User: My target is the ribonuclease P protein component from Enterobacterales: MSQFGLSRELRLLTTRHFKFVFEYPKRVSTRYITILSRFNKRNHPRIGLTVSKKNIKYAHERNRVKRLIRDSFRKNQYQLAEMDFIVIAKIGVSKVDNNELTGILERLWHHHYRLHQKY

The starting binder is this nanobody: EVQLVESGGGLVQPGGSLRLSCVGSGRFADSLSGGWYRQAPGQEPEFLARIRGSGRTYYADSVKGRFTISRDLAKSTVYLQMDYLKPEDTAVYYCNAVIYEEEKIAWGQGTQVTVSS

Structure prediction before any mutation:
């Protein structure tokens, strides 16, 4: 499971897939993570990651951040509507430990299927 | 503009059953995707079940085997059959649905379910 977390059908893989979201994105941002989203015409959500060397210098930190993002998406995939999501890791995110980053991601996913009662 | 209305909540004894309905005011596309959630006071919202446009269903472990999601496309309705109810099922139950024409998620106002002897 952990080695092969998400099947290819759940991933944005091509420039065209990313372009689709960029054309008319809904945007939710925090200090460390931005999620862009757009409704698709598929029977499931999909996820693409933007975790750059520019924002996260070390490969092991990029891999940690990618893993946490994918794990959080997998946990929430059935709660999410049929949307394409791009998750962007921002400068400074490598300083955030696993528990805090997981909490940020959970709150962001919660926002996308949202019960407007949180605040 | 599509609105959703939940109904079927109420007071029920432990071990009892309830059937919740979530009715849309507009016509959903030929691929109705909807979900059920609940929230008890002071707790985070909890996902319960989803039916995808394909008709495929998914359940949270906490309710698997006790709850059944279904839909009626002609009536623009999503149902949640709840069996063997327990006091910990007490919560406000919300439905949602994807409204593709408006590119948004519509939510109902919630219906109270109370399981108490």
């Amino acid at each position: 499971m952990s080695q092969f977390g998400l099947s290819r059908e759940l991933r944005l893989l091509t420039t065209r897939h990313f372009k689709f979201v960029f054309e008319y994105p809904k945007r939710v941002s925090t200090r460390y993570i931005t999620i862009l989203s757009r409704f698709n015409k598929r029977n499931h959500p999909r996820i693409g990651l933007t975790v750059s060397k520019k924002n996260i210098k070390y490969a092991h930190e990029r891999n940690r951040v990618k893993r946490l993002i994918r794990d959080s998406f997998r946990k929430n995939q059935y709660q999410l509507a049929e949307m394409d999501f791009i998750v962007i890791a921002k400068i400074g995110v490598s300083k955030v430990d696993n528990n805090e980053l997981t909490g940020i991601l959970e709150r962001l996913w919660h926002h996308h299927y949202r019960l407007h009662q949180k605040y | 503009e599509v609105q959703l209305v939940e109904s079927g909540g109420g007071l029920v004894q432990p071990g009892g059953s309830l059937r919740l309905s979530c009715v849309g005011s507009g016509r959903f596309a030929d691929s109705l995707s909807g979900g059920w959630y609940r929230q008890a006071p002071g707790q985070e919202p909890e996902f319960l079940a989803r039916i995808r446009g394909s008709g495929r269903t998914y359940y949270a472990d906490s309710v698997k085997g006790r709850f059944t999601i279904s839909r009626d496309l002609a009536k623009s309705t999503v149902y949640l059959q709840m069996d063997y109810l327990k006091p910990e099922d007490t919560a406000v139950y919300y439905c949602n649905a994807v409204i593709y024409e408006e590119e948004k998620i519509a939510w109902g106002q919630g219906t109270q379910v109370t399981v108490s002897s």

How does it sit on the target?

Expert: It covers the target's helical Y78 and Q79 and the loops around N43, E82 and L115. Numbering runs sequentially along each chain, without an antibody scheme.

In the binder's CDR2, R50 and R52 hydrogen-bond to the target backbone along Q77 to L80. Target E82 forms a salt bridge with binder R52 and hydrogen bonds with S33 and Y100. CDR3 residues V98, E103 and I105 lie against target F39, while the framework covers target Y78, Q79 and Y113 to L115.

The structures and binding outcomes here are predictions, with no measurements behind them.

User: What does V98H do in the binder?

Expert: V98H is predicted to be deleterious, so the start remains the working design. Histidine stays against target F39 and adds a hydrogen bond to E82. However, binder S54 loses its backbone hydrogen bond to target N43, and packing shifts around binder Y37 and R52, which may outweigh the gain.

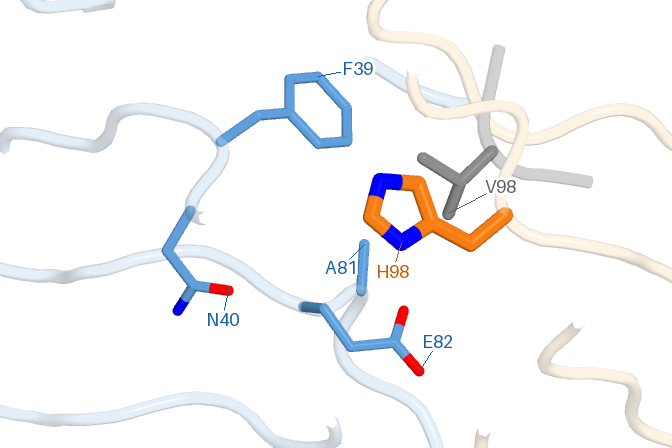
V98H near target F39 and E82, with the old side chain gray, the new one orange and target residues blue. The close-ups each come from a single predicted structure, whose polar contacts are dashed; some don't hold up in repeat predictions, and the text doesn't count them.

User: And K104R?

Expert: K104R is predicted to be beneficial and enters the working design. Either positive side chain at this CDR3 position only grazes target F39, so the contacts do not explain the improvement.

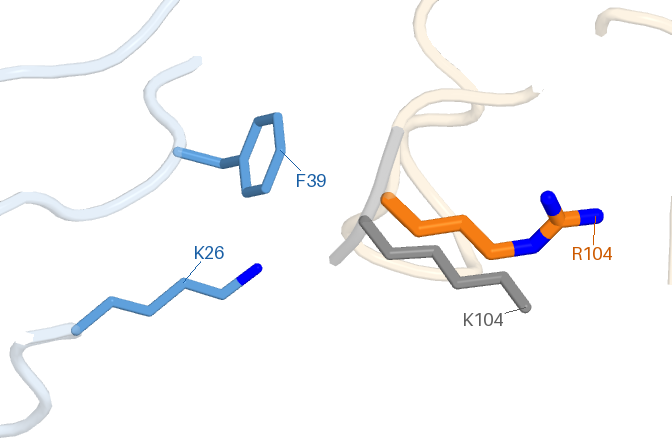
K104R with target K26 and F39.

User: How does Y58V fare?

Expert: This mutation is predicted to be damaging and is dropped. Valine in CDR2 still meets target Y78, but probably offers its ring less surface than tyrosine does.

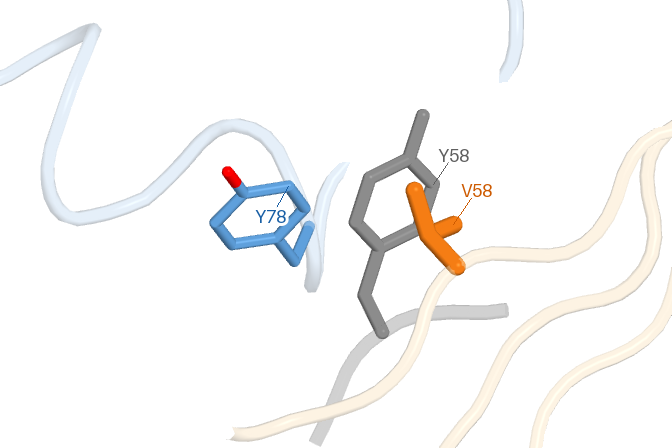
Y58V beside target Y78.

User: What about Y58R?

Expert: Y58R is predicted to be deleterious, so tyrosine stays. Arginine also rests against target Y78. With both a short and a long replacement falling behind, a pairing of aromatic rings may be what matters.

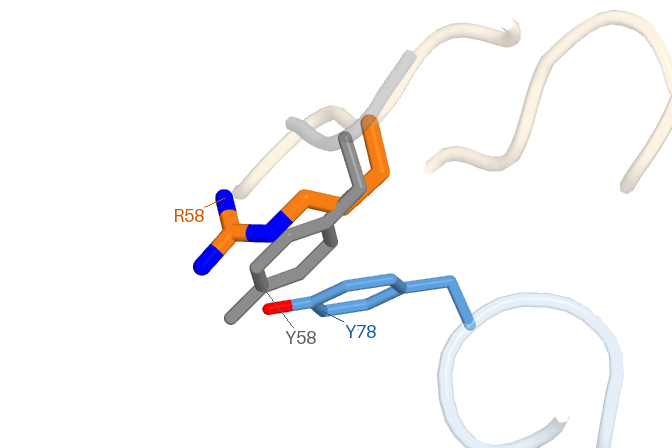
Y58R beside target Y78.

User: What happens with R52K?

Expert: R52K is predicted to be severely damaging and is discarded. Arginine bonds to the backbone of target Q77 and L80 while pairing with E82, whereas the lysine variant cannot be placed reliably. Lysine keeps the charge but lacks arginine's broad hydrogen-bonding head, suggesting that charge alone is insufficient.

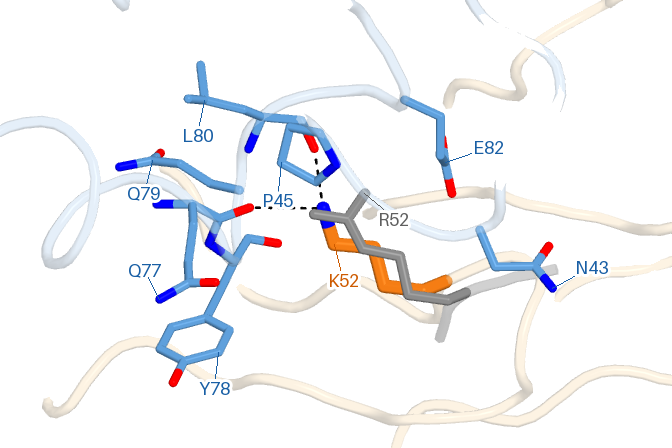
R52K with target Q77, L80 and E82.

User: And R50S+S54T?

Expert: The pair is predicted to be deleterious and is not kept. Serine retains position 50's hydrogen bond to the target Y78 backbone, and threonine still touches target N43. These contacts reveal no cause, and neither mutation can be blamed separately.

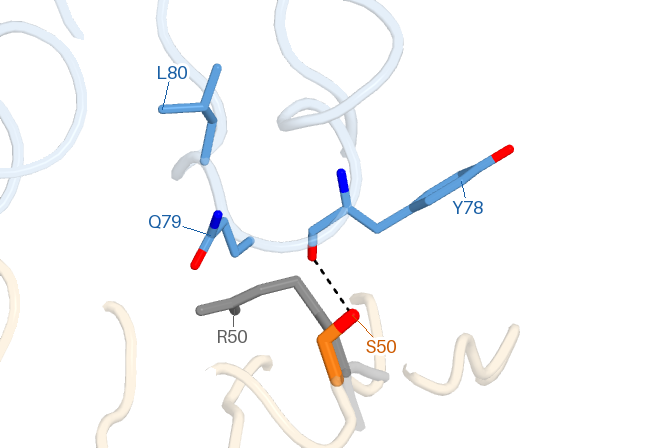
R50S with target Y78, Q79 and L80.

User: What does R52L do?

Expert: It is predicted to be damaging, though less so than R52K, and arginine stays. Leucine cannot make arginine's hydrogen bonds or salt bridge, and only brushes target N43, P45 and E82. Binder R50 picks up a salt bridge to E82 and binder I105 gains a backbone bond to target H116, perhaps cushioning the loss.

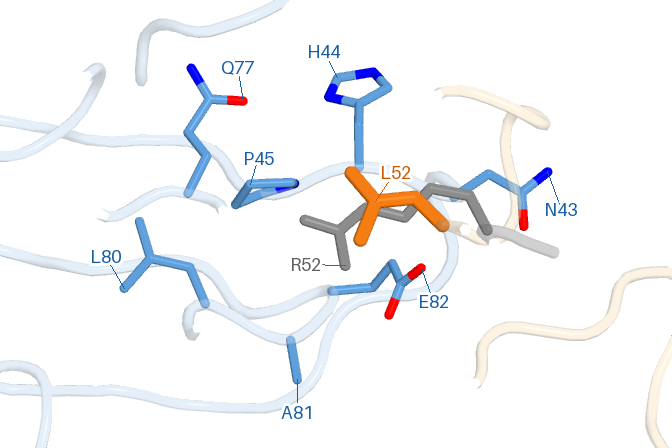
R52L among target N43, P45 and E82.

User: How about R50Q+S54N?

Expert: This variant is predicted to be deleterious, leaving the working design unchanged. Glutamine loses the bond to the target Y78 backbone, while position 54 gains a backbone hydrogen bond to target N43. The loss may outweigh the gain, but the mutations' effects are not separated.

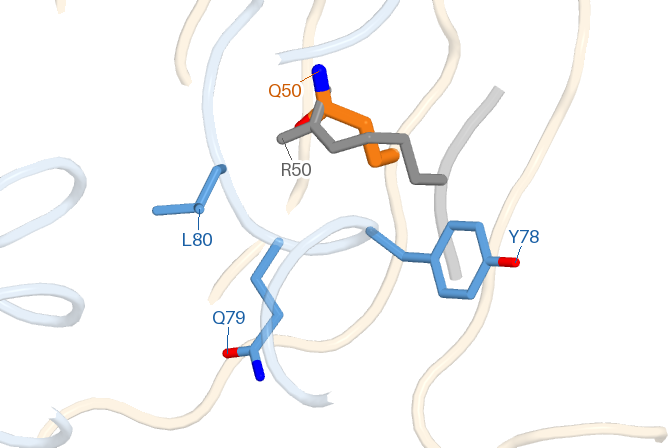
R50Q with target Y78, Q79 and L80.

User: What comes of R52K+G53S?

Expert: The combination is predicted to be strongly deleterious and is set aside. No dependable binding arrangement emerges to replace R52's bonds and G53's light touch on target N43 and E82. R52K alone behaves similarly, so the neighboring serine apparently offers no rescue.

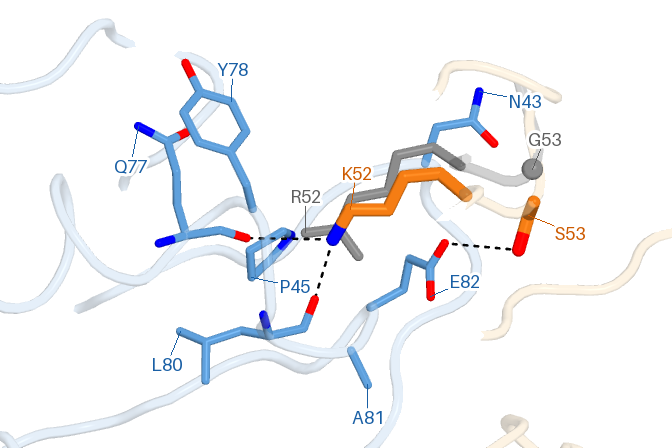
R52K+G53S near target N43, Q77, L80 and E82.

User: And R50Y?

Expert: R50Y is predicted to be severely damaging, so R50 remains. Arginine hydrogen-bonds to the target Y78 backbone, while the tyrosine variant has no trustworthy placement. A rigid, bulky ring may fit poorly where a flexible side chain reaches in.

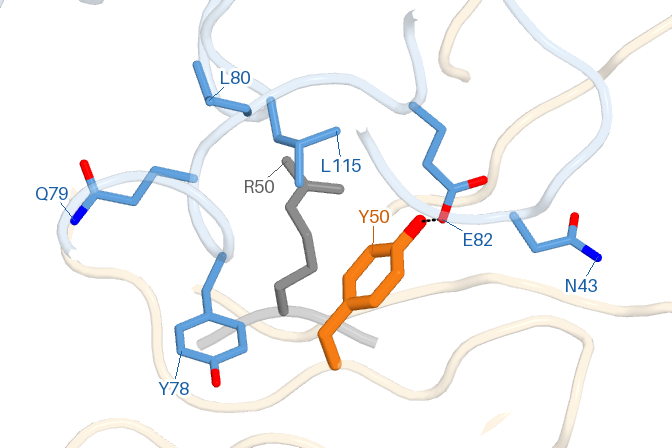
R50Y with target Y78, Q79 and E82.

User: How does Y100R fare?

Expert: Y100R is predicted to be advantageous and joins K104R in the working design. Just before this change, the CDR3 tyrosine leans on target K41. Arginine instead hydrogen-bonds to the backbone of target N40 and R42 and forms a salt bridge with E82. Its positive, donor-rich tip plausibly suits this cluster of backbone oxygens and an acid.

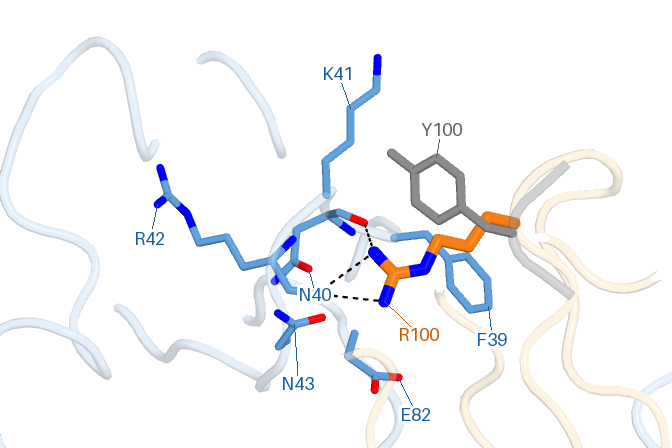
Y100R with target N40, K41, R42 and E82.

User: What about S33T?

Expert: This CDR1 mutation is predicted to be deleterious and is dropped. Threonine keeps the hydrogen bond to target E82 and adds packing there. However, binder R100 loses its bond to target N40, and binder W107 loses contact with target R114, so the extra methyl may nudge the interface.

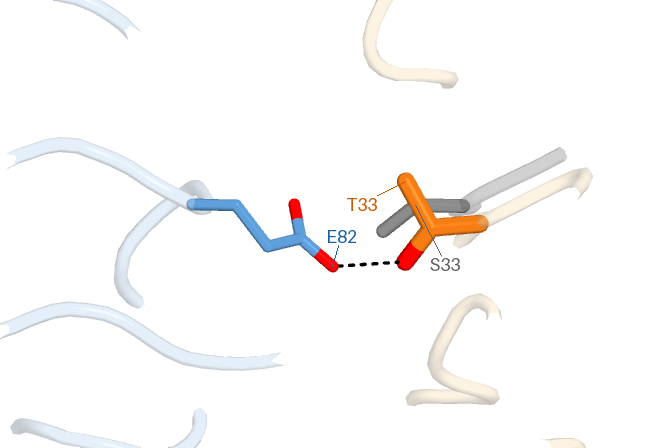
S33T beside target E82.

User: What does G53R do?

Expert: G53R is predicted to be damaging, and the working design stays as it is. Where glycine skims target N43 and E82, arginine makes a backbone hydrogen bond to N43 but no salt bridge. Binder P45 loses target L115 and binder R100 loses its bond to target N40, possibly costing more than the new bond provides.

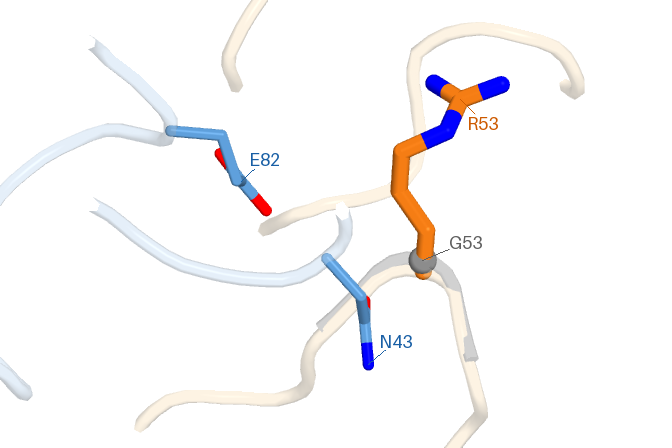
G53R with target N43 and E82.

User: And G53R+V98H?

Expert: Together they are predicted to be beneficial, and both enter the working design. R53 now lies against target N43 and forms a salt bridge with E82. H98 keeps valine's contact with target A81 but leaves F39. Binder R52 settles against target H44 and Y78, while hydrogen bonds from binder S33, Y37 and R52 are lost.

Each mutation is unfavorable singly, although V98H alone is assessed in the starting design. They may cooperate, with histidine shifting the fit so that R53 reaches E82.

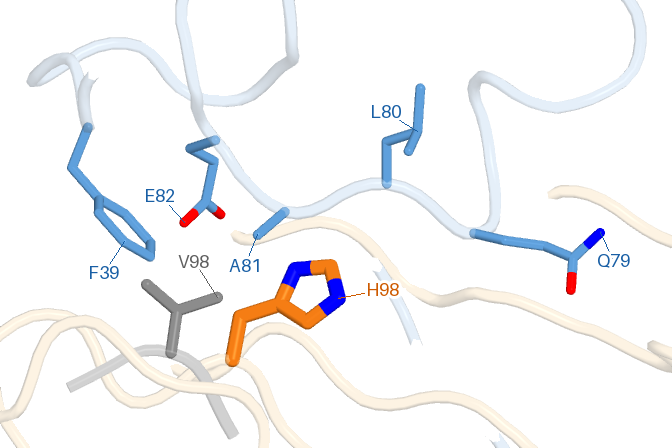
V98H with target F39, A81 and E82.

User: What happens with R100Y?

Expert: The reversion is predicted to be deleterious, so R100 stays. Tyrosine lies along target F39, N40 and K41, giving up the R42 backbone bond and the E82 salt bridge. Binder S33 and R52 regain polar contacts with E82, apparently without making up the difference.

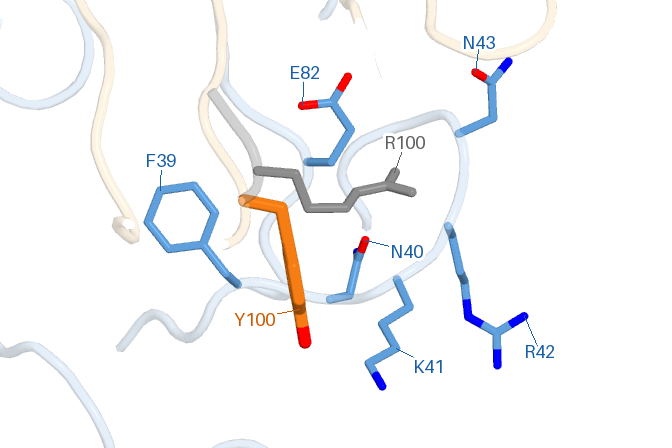
R100Y with target F39, K41, R42 and E82.

User: How about A29Y+R100Y?

Expert: This variant is predicted to be damaging and is not kept. Position 29 in CDR1 makes no consistent target contact with either side chain. Y100 touches target K41 and again lacks arginine's bonds, so R100Y is the likelier cause, given its effect alone.

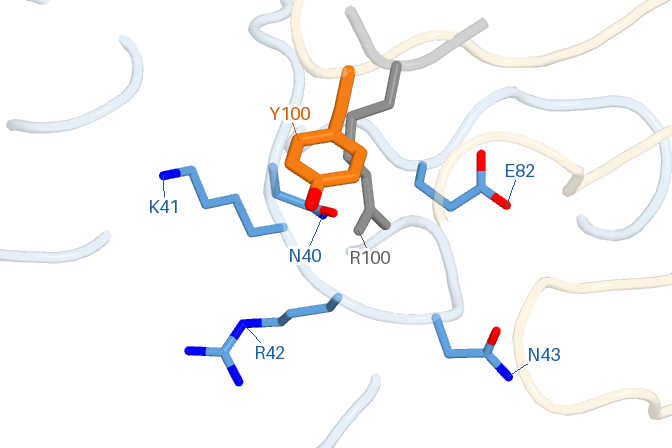
R100Y with target K41, R42 and E82.

User: Which design is best overall?

Expert: The best carries G53R+V98H+Y100R+K104R: EVQLVESGGGLVQPGGSLRLSCVGSGRFADSLSGGWYRQAPGQEPEFLARIRRSGRTYYADSVKGRFTISRDLAKSTVYLQMDYLKPEDTAVYYCNAHIREEERIAWGQGTQVTVSS

It is predicted to be far better than the start, with moderate confidence in its modelled interface.

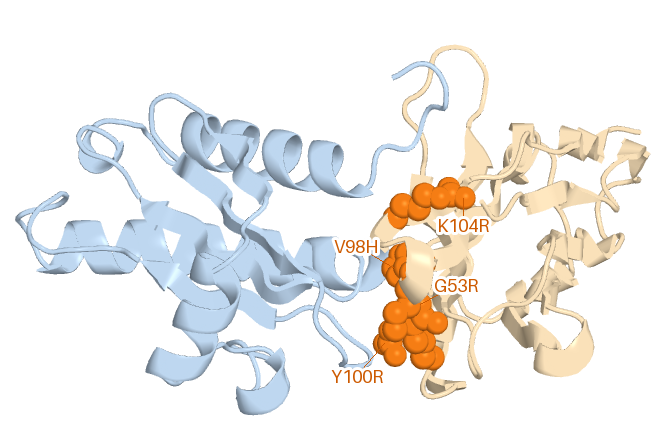
The whole final complex, with the target pale blue, the binder pale orange and side chains that differ from the start as orange spheres.

User: What does this target want from a binder?

Expert: The predictions favor arginines around target E82 and the nearby backbone. Binder R100 reaches both, R50 bonds to the target Y78 backbone, and R52 lies against target H44 and Y78. Binder R53 pairs with E82 when accompanied by H98, and R104 is favored for no evident reason.

Around this polar center, the favored design keeps aromatic and nonpolar packing: binder Y37, F47 and Y58 over target Y78 and Q79, binder I105 against target A81 and Y113, and binder P45 and W107 against target L115. Of these, only position 58 is varied, and it prefers tyrosine.

In the binder, the predictions argue most strongly against lysine at 52 and tyrosine at 50. They also disfavor leucine at 52, valine or arginine at 58, threonine at 33, tyrosine at 100, and taking G53R or V98H alone.